The target is an FMN-binding domain-containing protein from Fusobacterium, possibly a single domain of it: MKKLKSLMAISFVVLSLGGFAADKMYEATAEAKGYNEEGVPIVLTVKAIKKDGKVVVTDIVAKHQETDKVGGTAIEQLIEEVKTKQNYNKLDSVAGATSTSAGFRRAIRNAVKDIEKQN

The starting design is a 65-residue minibinder: RYEQYKRYLPNNPDVMKEMFQSYVEDQLVRQGQPIVSVDNLSDEDFQRYFAGFAKDFLAQKAAAA

Here is the predicted structure of the unmutated complex.
């Protein structure tokens, strides 16, 4: 019993060292073409944590030239919706901005897939 | 494959192809299908998806006008 207890104490030290961790922050950048006729892409930088094997988006920064009041406004709405609802896999188009929305969905999908592959 | 829509769409073929790829990927994901390159679409699927893409692009162009 005492010698076995000594071996288990070594194992407990190893297990105890792994027993407390903070949430890791993940980041990825992806791009896709939306509506811009000159081919300037929508570039998303996505920050996220992982909970229970699920990516939870905490921040999205967009660079784009979807600058008309239709496309640019749509990107702002889509960012807020993802952060609020975590619906990046089922994101609906913004009315009047379907092409911008498609580009946004492609970019967010690829950024989340990149984060999913990170350890 | 694009001739009937050409005057209403972006002139750069590479830009237009990437926009179309975004549209098709969106449709495939919603259908639960694997993502494929638009270069690998059957002629029937190409015609159907491209008509939908052109409609969406032109609707946004009209809304932005």
């Amino acid at each position: 019993m005492k010698k076995l207890k000594s071996l288990m104490a070594i194992s407990f030290v190893v297990l105890s060292l792994g027993g407390f961790a903070a949430d890791k922050m993940y980041e990825a950048t992806a791009e896709a073409k939306g509506y811009n006729e000159e081919g300037v892409p929508i570039v998303l930088t996505v920050k996220a944590i992982k909970k229970d094997g699920k990516v939870v988006v905490t921040d999205i920064v967009a660079k784009h030239q979807e600058t008309d009041k239709v496309g640019g406004t749509a990107i702002e709405q889509l960012i807020e919706e993802v952060k609020t609802k975590q619906n990046y896999n089922k994101l609906d188009s913004v009315a009047g901005a379907t092409s911008t929305s498609a580009g946004f969905r492609r970019a967010i999908r690829n950024a989340v897939k990149d984060i999913e592959k990170q350890n | 494959r694009y001739e009937q829509y050409k005057r209403y769409l972006p002139n750069n073929p590479d830009v237009m192809k990437e926009m179309f790829q975004s549209y098709v990927e969106d449709q495939l994901v919603r259908q639960g299908q694997p993502i494929v390159s638009v270069d690998n679409l059957s002629d029937e699927d190409f015609q159907r998806y491209f008509a939908g893409f052109a409609k969406d692009f032109l609707a946004q162009k009209a809304a932005a006008a």

The site on the target comprises a loop from K33 to G39, a stretch from G96 to T100 where another loop enters a helix, and a basic patch of R105, R106 and R109 further along that helix. The binder's second helix spans the first loop and the arginines, while its third helix lies against target Y35, E37 and G96 to T100. All structures and outcomes described here come from computation, and none from experiment. Each design adds substitutions to the best binder so far, the incumbent.

The first design, V15T/E18D/Q60E, is a better predicted binder than the start and becomes the incumbent. Binder T15 touches target K33 and G39 as valine did, and D18 keeps the salt bridge to target R106 while adding one to K33. Binder E60 retains the glutamine's hydrogen bonds to target S99 and T100 and also reaches the backbone of T98. The first turn of a helix exposes backbone NH groups that suit a carboxylate, which may outweigh the nearby negative charge of target E66. Since the substitutions arrive together, none can take sole credit.

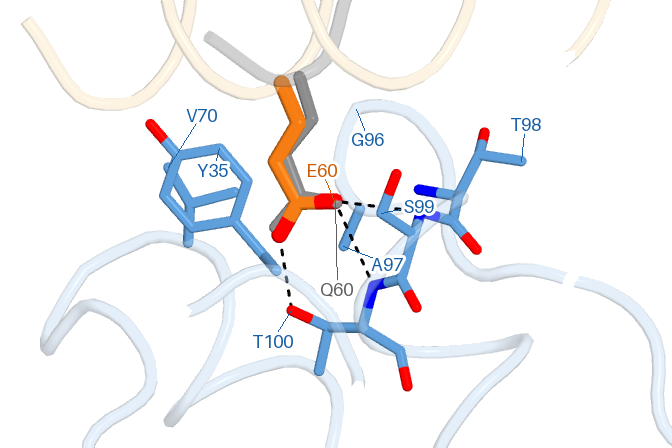
Q60E, with the old side chain in gray, the new one in orange, and target residues including Y35, V70 and G96 to T100 in blue. Dashes in these pictures mark polar contacts in a single prediction; the description keeps to bonds found in a majority of the models.

With E25G, computed binding goes down sharply. Binder E25 lies against target R106 and forms salt bridges with R106 and R109, whereas the glycine variant cannot be placed reliably on the target. Glycine removes the charge and also favors helices poorly, so both effects may contribute.

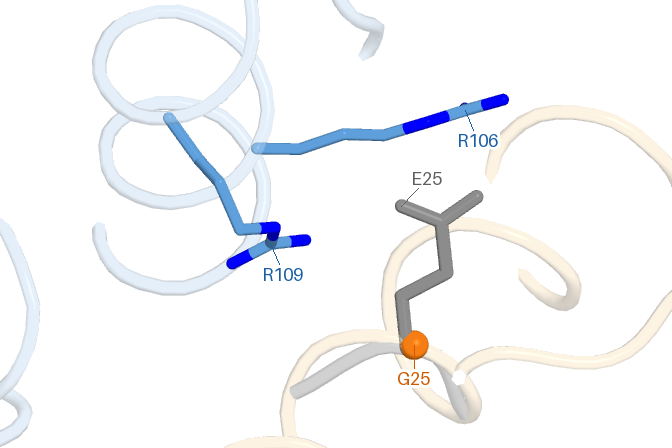
E25G, laid onto the incumbent's pose, beside target R106 and R109.

E60P is predicted to be strongly deleterious. Proline cannot reproduce the glutamate's hydrogen bonds to target T98, S99 and T100, and it probably distorts the binder's third helix too. No dependable model of the complex emerges.

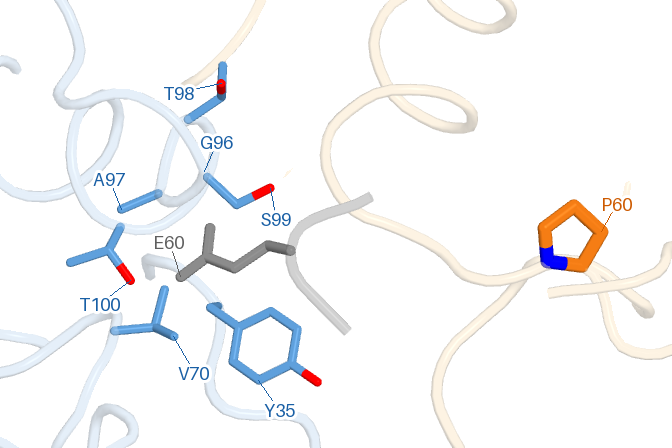
E60P, laid onto the incumbent's pose, with target Y35, V70 and G96 to T100.

T15S/R30Q/E60Q gives a poorer predicted binder. Binder S15 trades packing against target K33 and G39 for a hydrogen bond to K33. Binder Q30 removes a positive charge near target R105 but gives up a hydrogen bond to S93, and Q60 no longer bonds to the target's T98 backbone. The salt bridge from binder D18 to target R106 also disappears. The result fits a preference for glutamate at position 60, without isolating it.

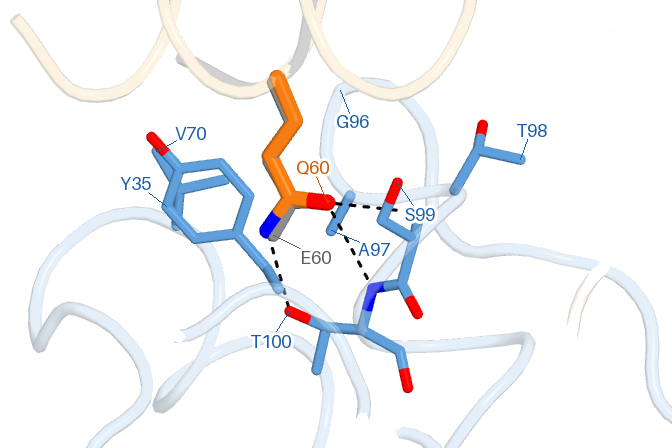
E60Q among target Y35, V70 and G96 to T100.

Y2R makes computed binding go up, and it is carried forward. Neither side chain at this position in the first helix has a lasting contact with the target. Elsewhere, binder L9 and N12 pick up contacts with target E37, and binder A63 meets target V70, while others lapse, including that of binder T15 with target K33. A small change in how the binder sits is possible, but the contacts offer no direct explanation.

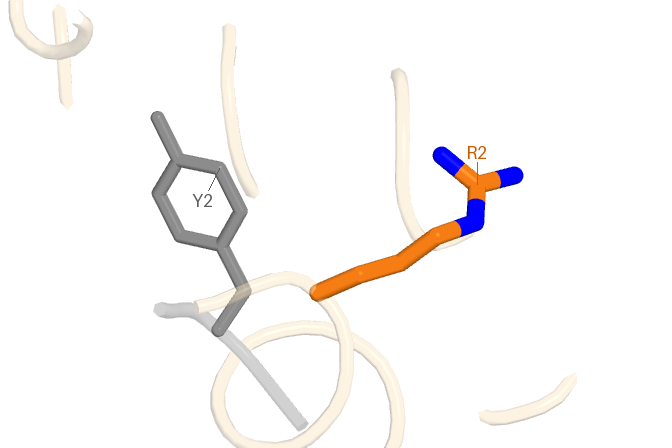
Y2R, with no target residue near enough to be drawn.

Under E60H, computed binding falls steeply. The histidine touches more of the target, including V70, and hydrogen bonds to D68 and the S99 backbone, but the glutamate's bonds to target T98 and T100 are gone. Added packing apparently cannot replace well-matched polar groups at the start of the target helix.

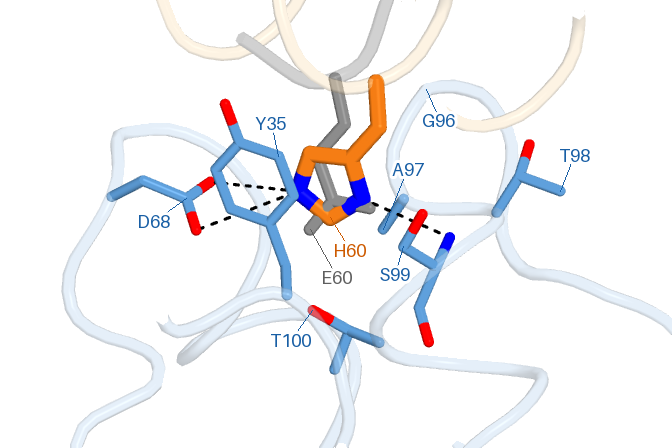
E60H with target Y35, D68 and G96 to T100.

P34Q is predicted to be neutral, so the incumbent stays. This binder loop position holds no stable contact with the target as either proline or glutamine, and the loop seems not to need proline's rigidity.

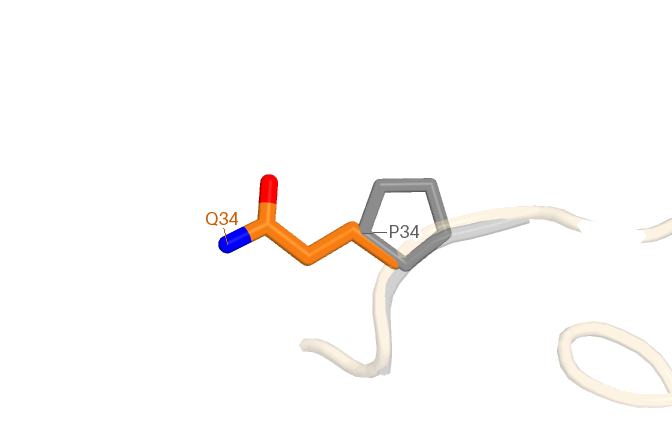
P34Q, with no target residue within drawing range.

R30Q/R48K leaves computed binding essentially unchanged and is not kept. Binder R30 sits near the like-charged target R105, and glutamine removes that pairing without forming a contact of its own. Position 48, in the third helix, stays off the interface with either basic residue.

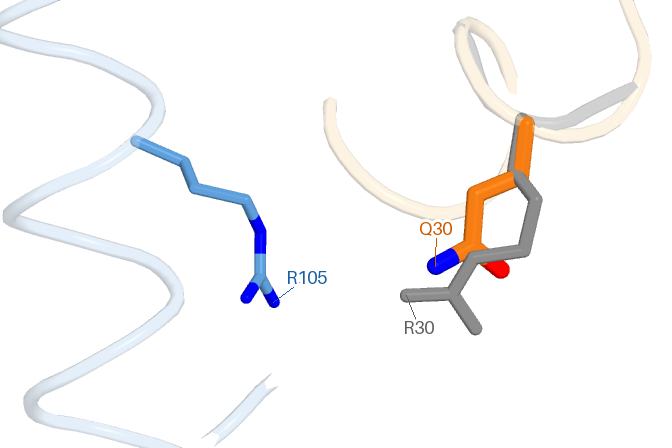
R30Q next to target R105.

Pairing R30Q/P34Q yields a predicted binder on a par with the incumbent, which remains in place. Binder Q30 only grazes target R105, and Q34 does not engage the target. Relieving an apparent repulsion again brings no clear gain, perhaps because flexible arginines can already avoid each other.

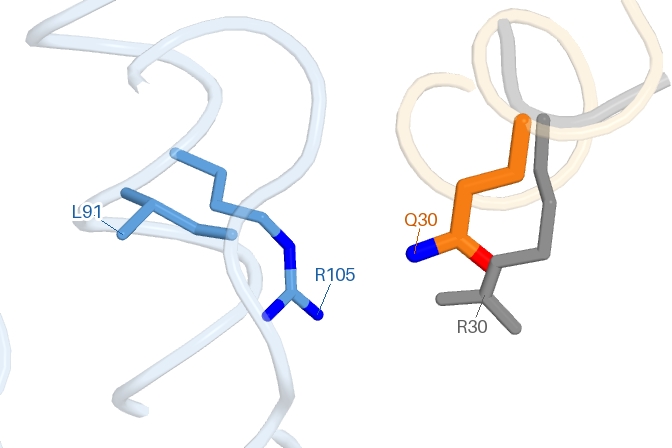
R30Q with target L91 and R105.

N12M/D26E is a much poorer predicted binder. In the incumbent, loop residue N12 hydrogen bonds to the backbone of target E37, and binder D26 rests against target A102 and R105 while pairing with the charges of R105 and R109. The variant has no trustworthy bound arrangement. Methionine lacks asparagine's amide, and glutamate holds its charge further out than aspartate, so either could spoil the fit.

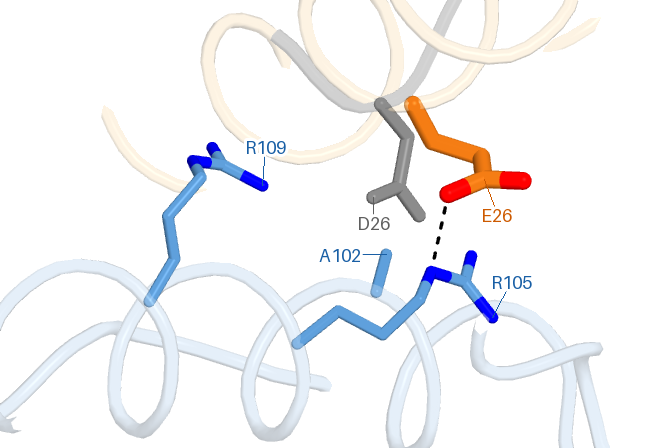
D26E with target A102, R105 and R109.

For M19F/V29M/F57L, the predicted effect is severely deleterious. All three positions provide packing: binder M19 against target G34 and Y35, V29 against target R109, and F57 against target Y35 and E37. The replacements remain hydrophobic, yet the binder's placement becomes uncertain. Shape therefore seems to matter at one or more of these positions.

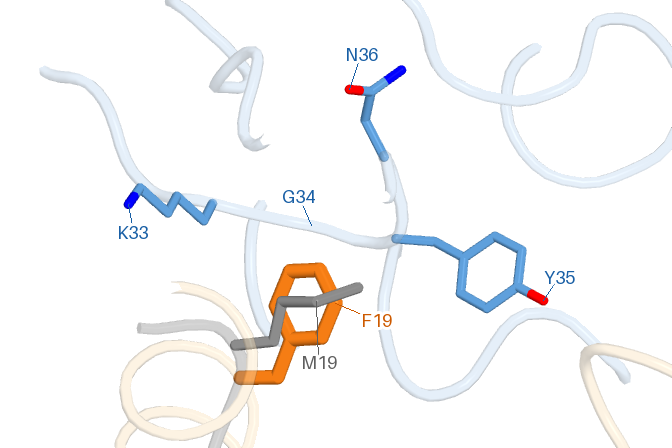
M19F beside target K33, G34, Y35 and N36.

L9N/A63V sends computed binding far down. Binder L9 normally leans on target E37, and binder A63 on target V70. Asparagine makes the first position polar, and valine puts a branched, less helix-friendly residue at the second. Without a reliable model of the variant complex, both remain only possible causes.

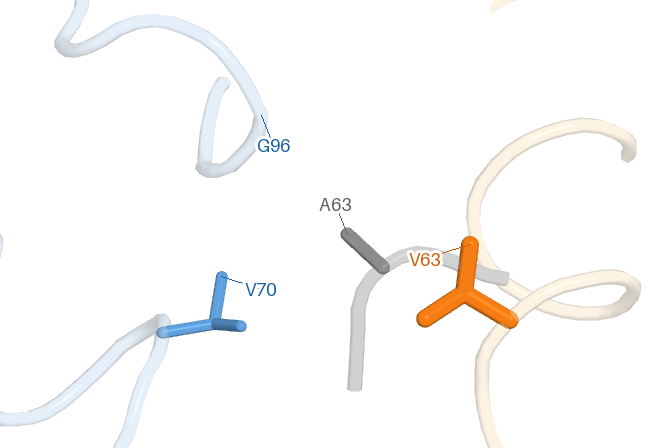
A63V, laid onto the incumbent's pose, near target V70 and G96.

T15H/D26W/A63Q is predicted to be highly deleterious. Each substitution enlarges a small side chain that touches the target: binder T15 at target G39, D26 at target A102 and R105, and A63 at target V70. Tryptophan also removes a charge facing the arginines. Crowding and lost salt bridges are plausible reasons why no convincing complex is found.

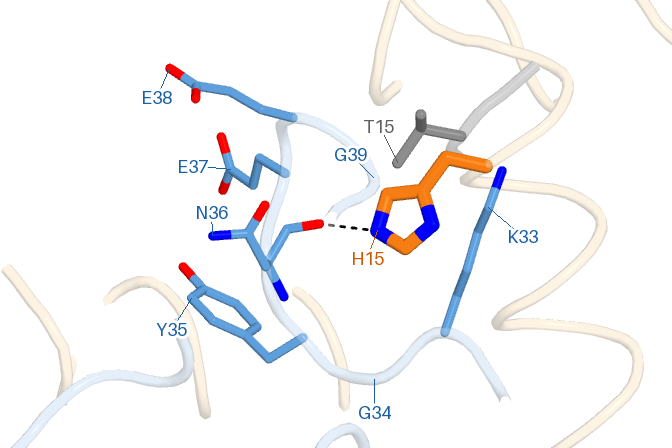
T15H alongside the target loop from K33 to G39.

With I35V/K61L, computed binding goes down. Binder I35, in a loop, only brushes target R109, and valine loses that touch. Binder L61 still packs against target Y35 but cannot form the lysine's salt bridge to E37, and binder F57 loses contact with the same glutamate. The missing charge pair is the likelier cause, though the two substitutions are not separated.

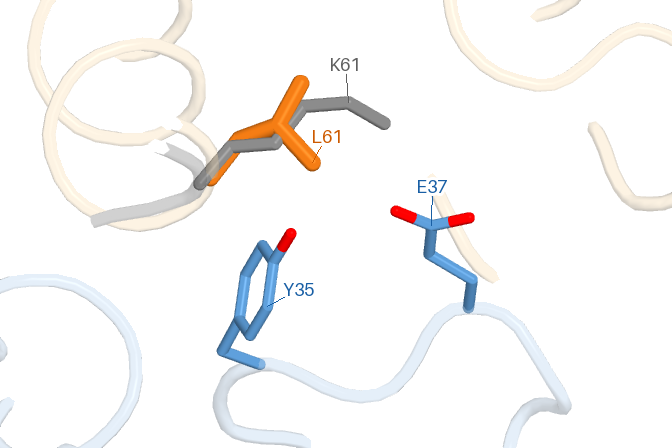
K61L with target Y35 and E37.

R30Q/A54V is predicted to be beneficial and becomes the new incumbent. Glutamine again removes the positive charge beside target R105, while position 54 in the third helix has no persistent target contact before or after. The earlier neutral designs containing R30Q suggest that A54V matters, perhaps by improving packing within the binder. It is not tested alone, however, and the gain may need both.

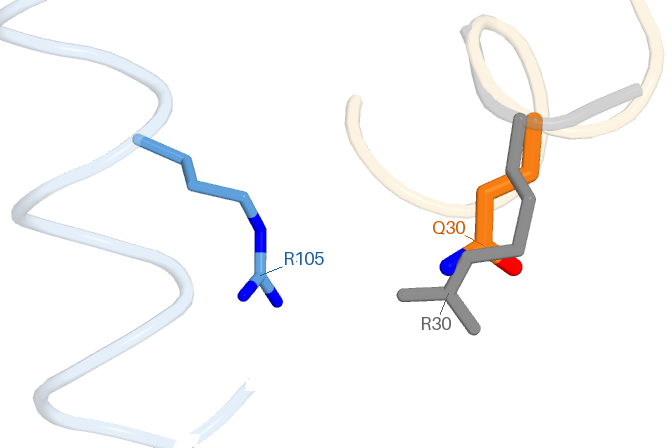
R30Q beside target R105.

E25Y/V29W/K61H takes computed binding down a long way, and the variant's position on the target is uncertain. Tyrosine cannot make the salt bridges of binder E25 to target R106 and R109, and tryptophan adds considerable bulk where binder V29 meets target R109. Histidine, shorter than lysine and mostly uncharged, is probably a poor partner for target E37. Any of the three could contribute.

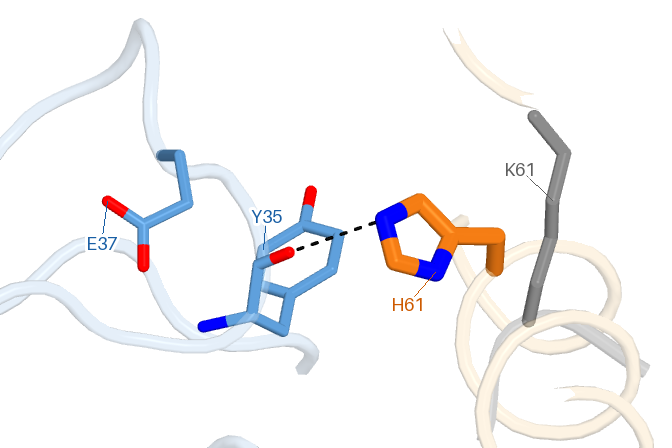
K61H with target Y35 and E37.

S22Q/E60Q produces a far poorer predicted binder. Binder Q22 keeps the serine's hydrogen bond to the target K33 backbone, but merely packs against target R106 where serine bonded to it. Binder Q60 again loses the target T98 backbone. Binder E25 and V29 also let go of target R109, which suggests that the longer residue at 22 may displace the second helix.

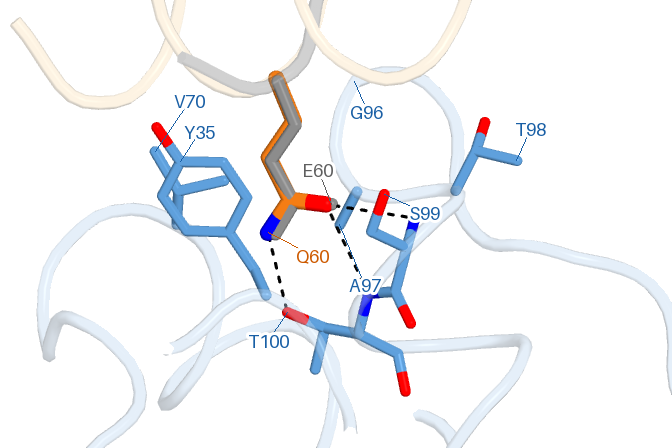
E60Q with target Y35, V70 and G96 to T100.

K61W lowers computed binding greatly. Tryptophan still lies against target Y35, but the salt bridge to target E37 is gone, as is the contact of binder F57 with that glutamate. The same losses accompany leucine at this position, which suggests that hydrophobic contact cannot stand in for lysine's charge.

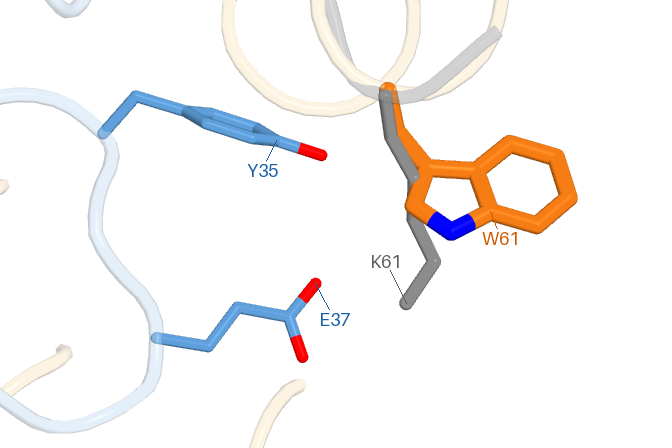
K61W beside target Y35 and E37.

The best design overall carries Y2R/V15T/E18D/R30Q/A54V/Q60E. It is a far better predicted binder than the start, and its interface is modelled with confidence. Its sequence is: RREQYKRYLPNNPDTMKDMFQSYVEDQLVQQGQPIVSVDNLSDEDFQRYFAGFVKDFLAEKAAAA

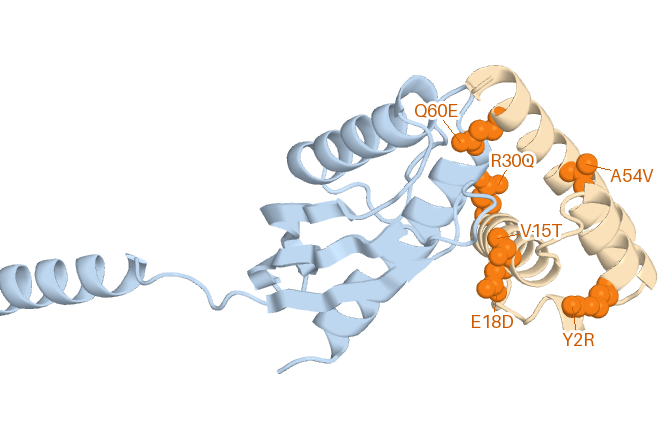
The whole final complex, with the target in pale blue, the binder in pale orange, and the side chains that differ from the start as orange spheres.

Against this target, the predictions favor acidic side chains along the binder's second helix: D18 facing target K33, E25 facing target R106 and R109, and D26 facing target R105. Among them, the small hydroxyl of binder S22 links the target K33 backbone and R106. On the third helix, they favor glutamate at 60 to bond with target T98 to T100, and lysine at 61 to lie on target Y35 and pair with E37. Single substitutions support positions 25, 60 and 61 most directly, while the other preferences rest on contacts and combined changes.

The favored packing comes from binder M19 and F57 around target Y35, L9 at target E37, and compact residues at 15, 29 and 63, which meet target G39, R109 and V70. Positions off the interface, such as 2 and possibly 54, can also improve computed binding. The predictions argue against removing the paired charges, putting glycine or proline at the key helical contacts, and replacing small or polar interface residues with bulky ones.